Interviewer: The target is a YdhG-like domain-containing protein from Arthrobacter: MHPLDAATGSSPTEELIGSLDRPEQQADSRALIGLFEGVSGQEATLWTGKIVGFGLYHYRYESGHEGDAPPLGFSPRKGKFALYGLLNHPEAERLLERLGKHRRGVSCLYVNRLSDVDLDVLSELARRGYAHTMEHDHRP

The starting binder is a nanobody: QLQLVESGGGLVQAGGSMRLSCAASGTISDFVMGWHRQAPGKQRELVAKIKGDRTTYDDSVKGRFTISRDNTKNTVYLQMNSLKVEDTAVYYCAASHRLGFGPEYWGQGTQVTVSS

Here is the predicted structure of the unmutated complex.
């Protein structure tokens, strides 16, 4: 994965959000940016695959593969968001019980609208996921 | 594209055991592998997943189901013991890259029916 927002100036992230067909999804995207910037302390950056990411960690797998990835992020999809980095910690299952309407992917969380979920629970999932990834998966 | 094919489903009596297998079309060592199930009229839900050596289970199956993988055979397993009627569902094998980002891959599913 590679960041696309590495240069200063105009933001590919803002271009992605502006390209979304629905105003409510644009608004939810901006709310997610505020929430994830708040919990991570990192500015939103557009990555390959239309992923808005927050922060950066270096991974090294036993296969010999290594690279950089954001520990936290989201991708707007048709009618929903894919949320990344929220489930990689011991408390994830317990917090999901309180989150509200969602669907589980293998590694990501799908949410249609932010109004479907408790934002305090979502924030806690993001905070714990970010911290856990930086503590346990980052290999600088 | 990674393709996933489940096998091993069928009819089993309550209290019995069954093992599901998921054959992948390529190398799975860098993937998080998982099993999900969809009971009639319900949303598809996570049952178990495995990332490296770390496993996660839904509370309803903890202690009864075991996920495992054989990276040399590109195969993932779900051993299901002490089966209950409530375990009746279509079971799907699923995969995502270990990064947790990008596309997720799903099999076509295999029916498991637990009779009392």
């Amino acid at each position: 994965m590679h960041p696309l927002d590495a240069a200063t100036g105009s933001s590919p992230t803002e271009e992605l959000i502006g390209s979304l067909d629905r105003p409510e999804q644009q608004a939810d995207s901006r709310a997610l940016i505020g929430l994830f910037e708040g919990v991570s302390g990192q500015e939103a950056t557009l990555w390959t695959g239309k992923i808005v990411g927050f922060g950066l960690y270096h991974y090294r797998y036993e296969s010999g593969h290594e690279g950089d990835a954001p520990p936290l992020g989201f991708s707007p999809r048709k009618g929903k968001f894919a949320l990344y980095g929220l489930l990689n910690h011991p408390e994830a299952e317990r917090l999901l019980e309180r989150l509200g309407k969602h669907r589980r992917g293998v590694s990501c969380l799908y949410v249609n609208r932010l109004s479907d979920v408790d934002l305090d629970v979502l924030s806690e999932l993001a905070r714990r996921g970010y911290a856990h990834t930086m503590e346990h998966d980052h290999r600088p | 594209q990674l393709q996933l094919v489940e096998s091993g489903g069928g009819l089993v009596q309550a209290g019995g055991s069954m093992r599901l297998s998921c054959a992948a079309s390529g190398t799975i060592s860098d993937f998080v592998m998982g099993w999900h199930r969809q009971a009639p009229g319900k949303q598809r839900e996570l049952v178990a997943k495995i990332k490296g050596d770390r496993t996660t289970y839904d509370d309803s199956v903890k202690g009864r189901f075991t996920i495992s993988r054989d990276n040399t055979k590109n195969t993932v397993y779900l051993q299901m013991n002490s089966l209950k009627v409530e375990d009746t569902a279509v079971y799907y094998c699923a995969a995502s890259h270990r990064l947790g980002f990008g596309p997720e891959y799903w099999g076509q599913g295999t029916q498991v029916t637990v009779s009392s």

With each chain numbered sequentially, how does it sit?

Designer: Structures and binding outcomes here are all computed, not measured. In the binder's CDR3 loop, Glu104 hydrogen-bonds to the backbone of target Val106, Ser107 and Cys108, while Phe101 nestles among target Met1, Ile51, Pro70 and Tyr84. In CDR1, Asp30 hydrogen-bonds to target Ser63 and His65.

Interviewer: Should I expect the first step, Asp30Glu/Gly100Gln/Gly102Arg/Glu104Lys, to leave binding intact or change it?

Designer: Change it, much for the worse, the prediction says. No reliable pose emerges. Lysine cannot accept hydrogen bonds as binder Glu104 does, but any of the four substitutions could contribute.

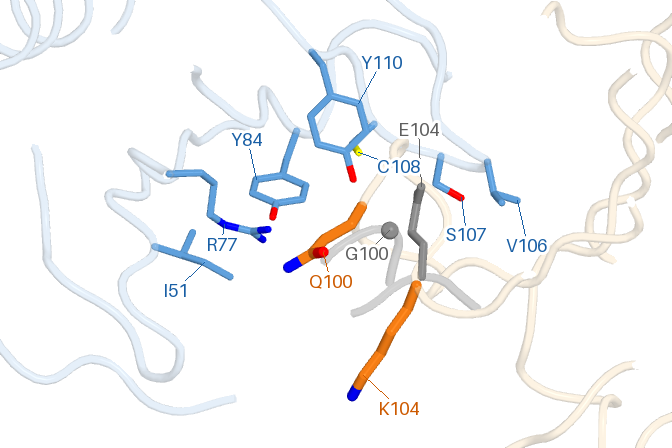
Glu104Lys and Gly100Gln overlaid on the earlier pose, old side chains gray and new orange, with target Tyr84, Val106 and Ser107 in blue. These views use one predicted model apiece and draw its polar contacts as dashes; the discussion ignores those that don't recur across predictions.

Interviewer: What does Ser29Thr/Val32Ile/Ser96Thr/Gly102Met do to the strength of the complex?

Designer: It greatly weakens predicted binding, leaving the pose uncertain. Binder Val32 and Ser96 both lie against target Val106, so larger replacements may crowd it.

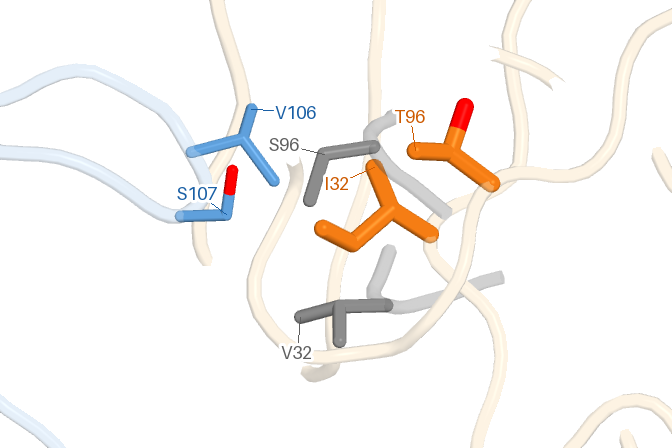
Val32Ile and Ser96Thr beside target Val106 and Ser107.

Interviewer: Is Phe101Leu worth synthesizing, judging by predicted affinity?

Designer: Likely yes: predicted binding improves, making this the incumbent, the design we build on. Leucine touches the same four target residues, perhaps fitting more comfortably. Binder Leu46 gains contact with target Glu93 and binder Lys49 bonds to target Leu87's backbone, though a backbone bond to target Tyr61 disappears.

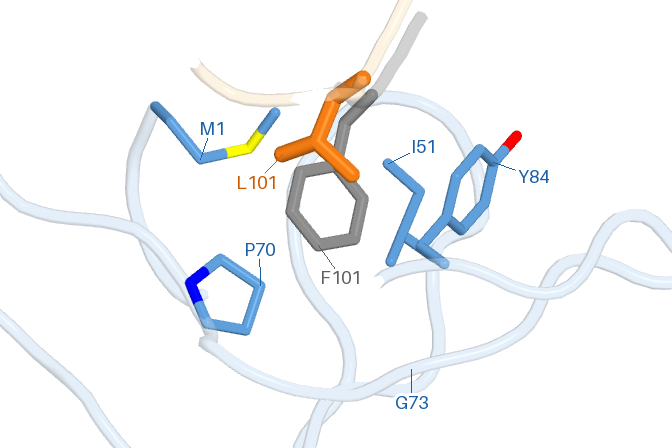
Phe101Leu among target Met1, Ile51, Pro70 and Tyr84.

Interviewer: What's the binding verdict on Glu104Val?

Designer: Unfavorable: much weaker predicted binding, with no dependable pose. Valine cannot replace glutamate's hydrogen bonds to the target loop at Val106 to Cys108, suggesting they anchor the binder.

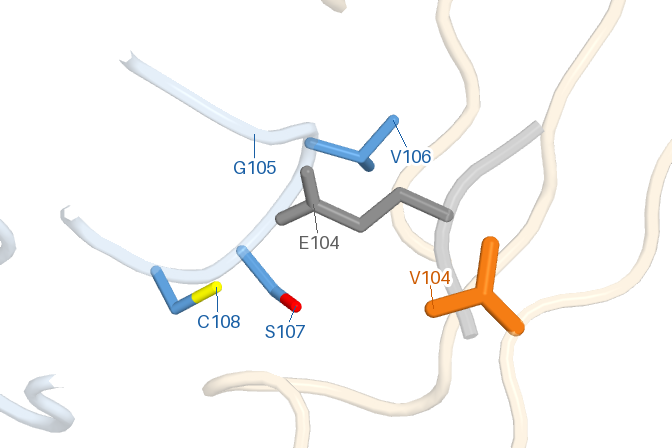
Glu104Val beside target Gly105 through Cys108.

Interviewer: Should Lys49Ser/Leu99Val preserve binding or change it?

Designer: Change it, with a large predicted loss. The pose shifts, serine loses the bond to target Leu87, and valine gives up leucine's packing against target Tyr59. Either shortened side chain could be responsible.

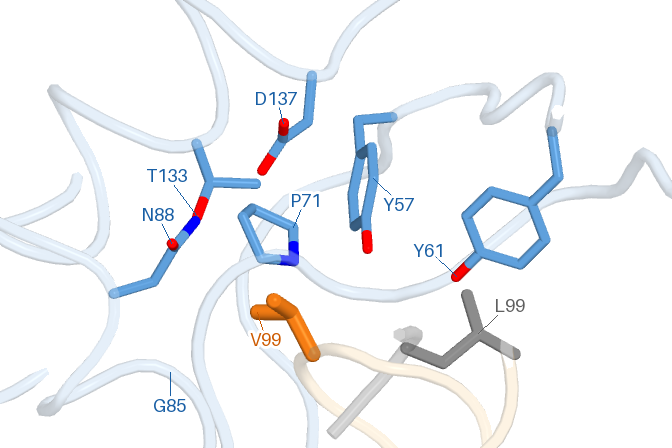
Leu99Val with target Tyr57 and Tyr61.

Interviewer: How does Ser96Trp/Arg98Leu affect the complex's strength?

Designer: It is predicted to weaken it severely, and no convincing pose remains. Tryptophan may be too bulky where serine meets target Val106 and Ser107. Leucine also cannot keep arginine's salt bridge to target Glu62.

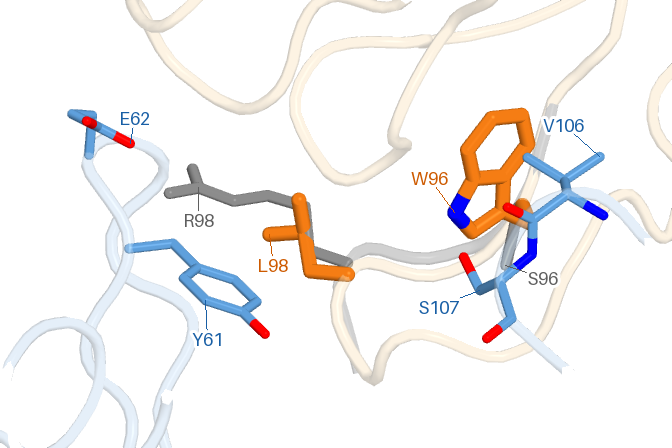
Ser96Trp and Arg98Leu overlaid on the earlier pose, with target Tyr61, Glu62, Val106 and Ser107.

Interviewer: Is Glu104Leu worth making if I want a design predicted to bind more tightly?

Designer: No, it is expected to bind far worse, and its placement is unresolved. Leucine is closer to glutamate's size than valine is, which points to the missing carboxylate as the problem.

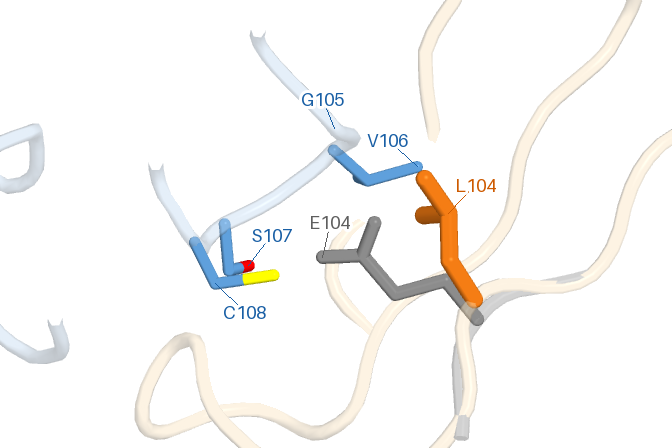
Glu104Leu overlaid on the earlier pose, with target Gly105 through Cys108.

Interviewer: What's the verdict on Ser29Ile/Arg54Asn/Ser96Ala/Leu99Thr?

Designer: Favorable: stronger predicted binding, and a new incumbent. Isoleucine settles against target Ser63, threonine contacts target Ala69 as well as Tyr59, and asparagine finds no consistent partner. Alanine stays against target Val106 without serine's bond to target Ser107, so that bond seems dispensable. No substitution can be credited alone.

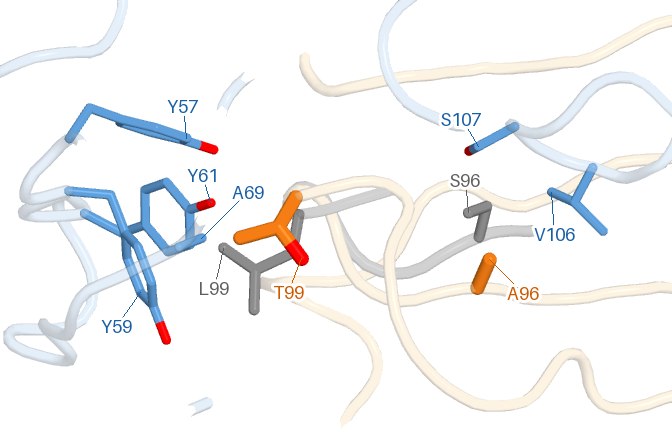
Leu99Thr and Ser96Ala with target Tyr59, Ala69, Val106 and Ser107.

Interviewer: Should I expect Lys49Asp/Ala95Val/Gly102Phe/Glu104Lys to leave binding intact?

Designer: No, expect a change much for the worse. The binder adopts a different pose, with its Phe102 against target Thr48, Gly49 and Ile51, and its Lys104 bonded to target Tyr59. These new contacts apparently cannot replace the old arrangement.

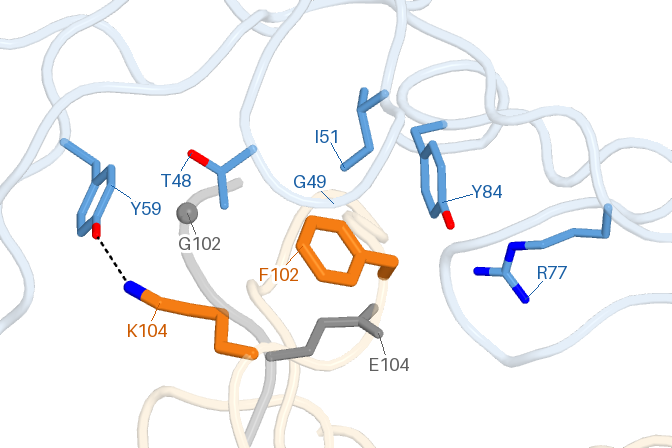
Glu104Lys and Gly102Phe with target Thr48, Ile51 and Tyr59, the old binder overlaid on the new pose.

Interviewer: What does Ala96Ile/Gly100Ala/Leu101Asn/Glu104His do to predicted binding strength?

Designer: It sharply weakens modelled binding, leaving no trustworthy pose. Putting polar asparagine in a largely hydrophobic patch and removing binder Glu104 are both plausible causes, though this step separates nothing.

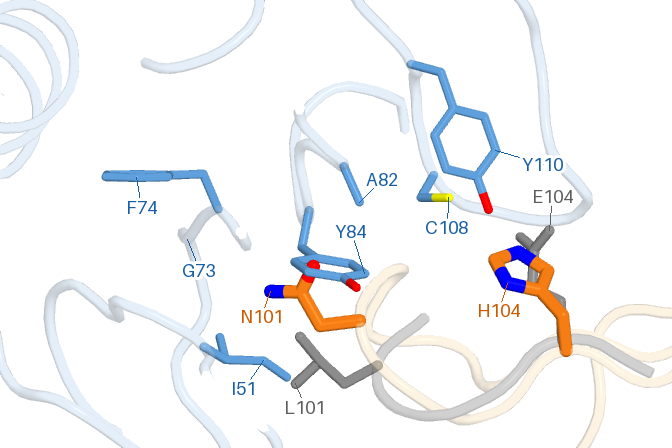
Leu101Asn and Glu104His overlaid on the earlier pose, with target Ile51, Tyr84 and Cys108.

Interviewer: Going by computed affinity, would Lys51Gln/Leu101Phe be worth synthesizing?

Designer: Probably not; predicted binding looks unchanged, so the incumbent stays. Glutamine loses lysine's hydrogen bond to target Asn88, while phenylalanine reaches further, including to target Pro71, Leu72 and Gly73. The effects may cancel, or both may be small.

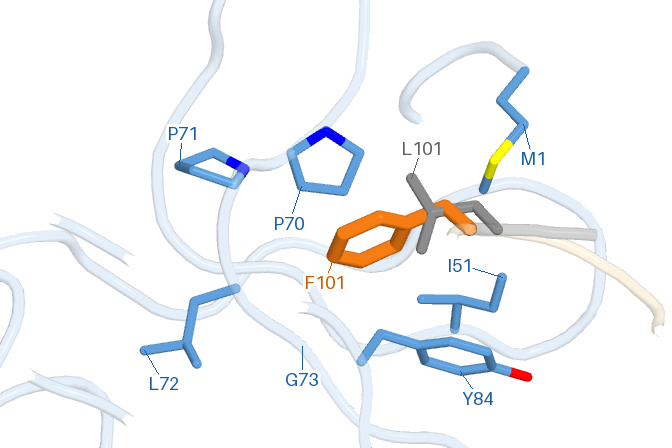
Leu101Phe among target Met1, Ile51, Pro70 through Gly73, and Tyr84.

Interviewer: And the binding verdict on Asp30Gln?

Designer: Unfavorable: far weaker in the prediction. Glutamine keeps a hydrogen bond to target His65 but loses the one to target Ser63, along with packing against target Tyr61. Aspartate's shorter reach or its charge seems to suit this loop.

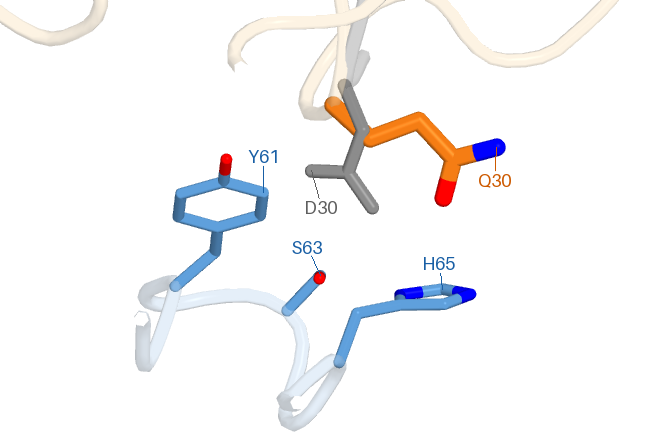
Asp30Gln with target Tyr61, Ser63 and His65.

Interviewer: Would Lys49Glu leave binding intact or change it?

Designer: Change it, greatly for the worse, as modelled. Binder Lys49 sits near the similarly charged target Arg104, so reversal looks attractive. Yet glutamate forms no salt bridge and lies against target Val106. The pose shifts, and binder Ile29, Lys51 and Ala96 lose their previous contacts.

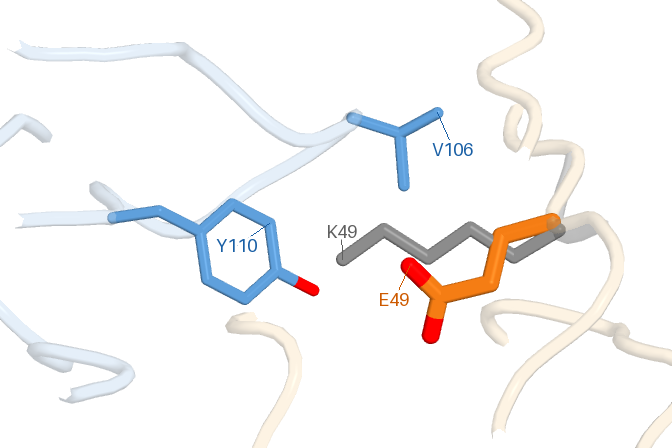
Lys49Glu with target Val106 and Tyr110, the old binder overlaid on the new pose.

Interviewer: What does Lys51His/Arg98Leu do to the complex?

Designer: It strengthens predicted binding and becomes the incumbent. Leucine stays against target Tyr61 without the salt bridge to target Glu62, and histidine only grazes target Asn88. The gain may come indirectly, as binder Lys49 and Thr99 form hydrogen bonds to target Leu87 and Tyr61, respectively. Tolerance of Arg98Leu here also makes Ser96Trp the likelier culprit in their earlier pairing.

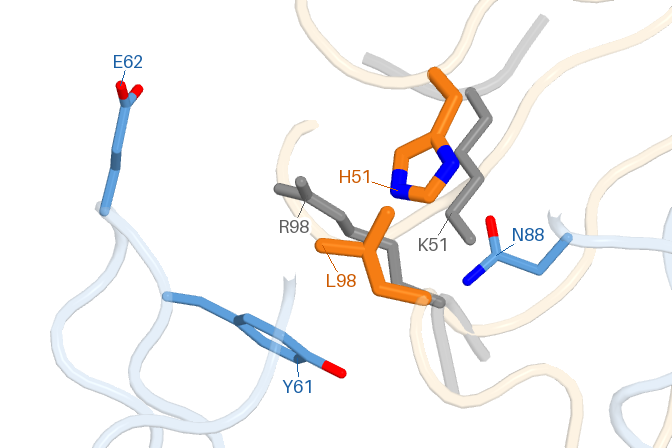
Arg98Leu and Lys51His with target Tyr61, Glu62 and Asn88.

Interviewer: Is Asp30Pro/Glu104Met worth making, given its predicted binding?

Designer: No, it is expected to bind far worse, and no clear pose emerges. Both carboxylates go, presumably taking with them the hydrogen bonds to target Ser63 and the target's Val106 loop.

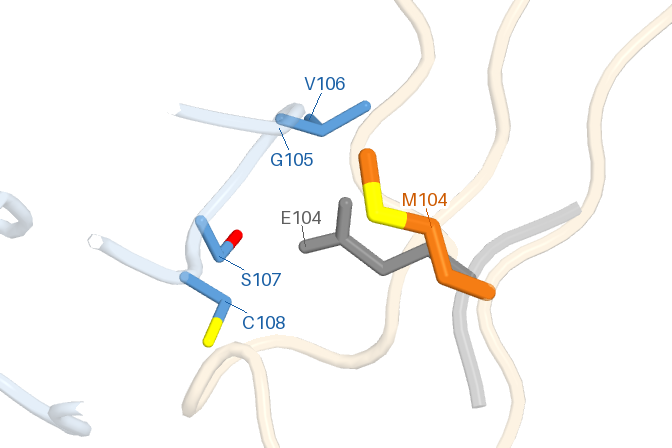
Glu104Met overlaid on the earlier pose, with target Gly105 through Cys108.

Interviewer: What's the verdict on Asn54Arg?

Designer: Indifferent: no real predicted change, so asparagine stays. Arginine adds a salt bridge to target Asp137, while other contacts come and go. The cost of pulling those charges from water may offset their attraction.

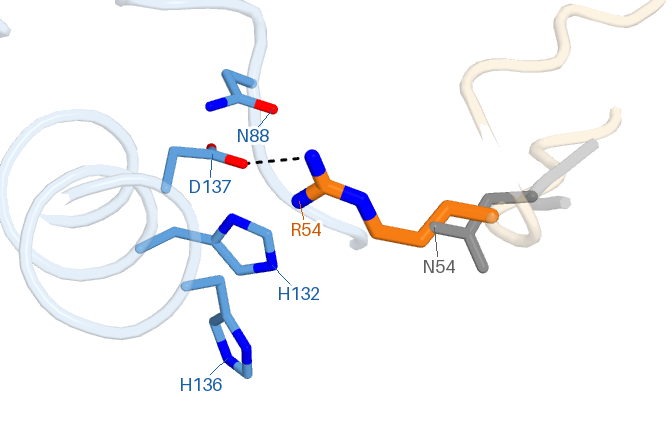
Asn54Arg with target His132, His136 and Asp137.

Interviewer: Which design comes out best?

Designer: The one carrying Ser29Ile/Lys51His/Arg54Asn/Ser96Ala/Arg98Leu/Leu99Thr/Phe101Leu, with a confidently modelled interface and far better predicted binding than the start: QLQLVESGGGLVQAGGSMRLSCAASGTIIDFVMGWHRQAPGKQRELVAKIHGDNTTYDDSVKGRFTISRDNTKNTVYLQMNSLKVEDTAVYYCAAAHLTGLGPEYWGQGTQVTVSS

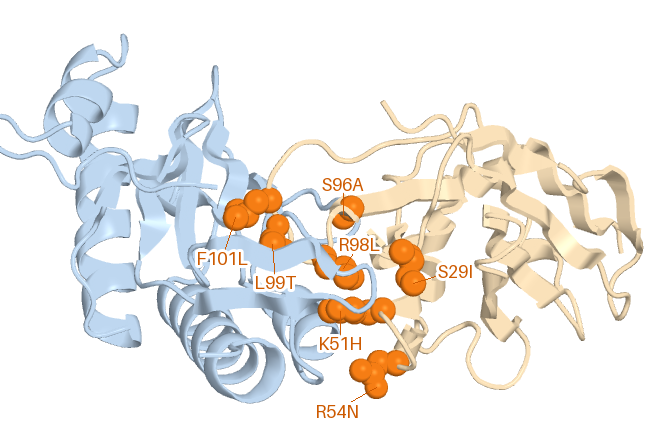
The final complex, target pale blue and binder pale orange, with side chains that differ from the start as orange spheres.

Interviewer: So what does this target want from a binder?

Designer: The predictions favor two carboxylate anchors on the binder: Glu104 against the backbone of target Val106 to Cys108, and Asp30 at target Ser63. They also favor keeping binder Lys49, which bonds to target Leu87 despite the nearby positive charge.

For packing, they favor binder Leu101 against target Met1, Pro70 and Tyr84, with phenylalanine tolerated. Small Ala96 on the binder appears to suit target Val106, while binder Leu98 and Thr99 cover target Tyr61 and Tyr59, although these three only arrive alongside other substitutions.

They argue against replacing either anchor, reversing the charge at binder position 49, and probably adding bulk at 96. Salt bridges to target Glu62 and Asp137 look optional; well-placed hydrogen bonds and snug packing appear to matter more.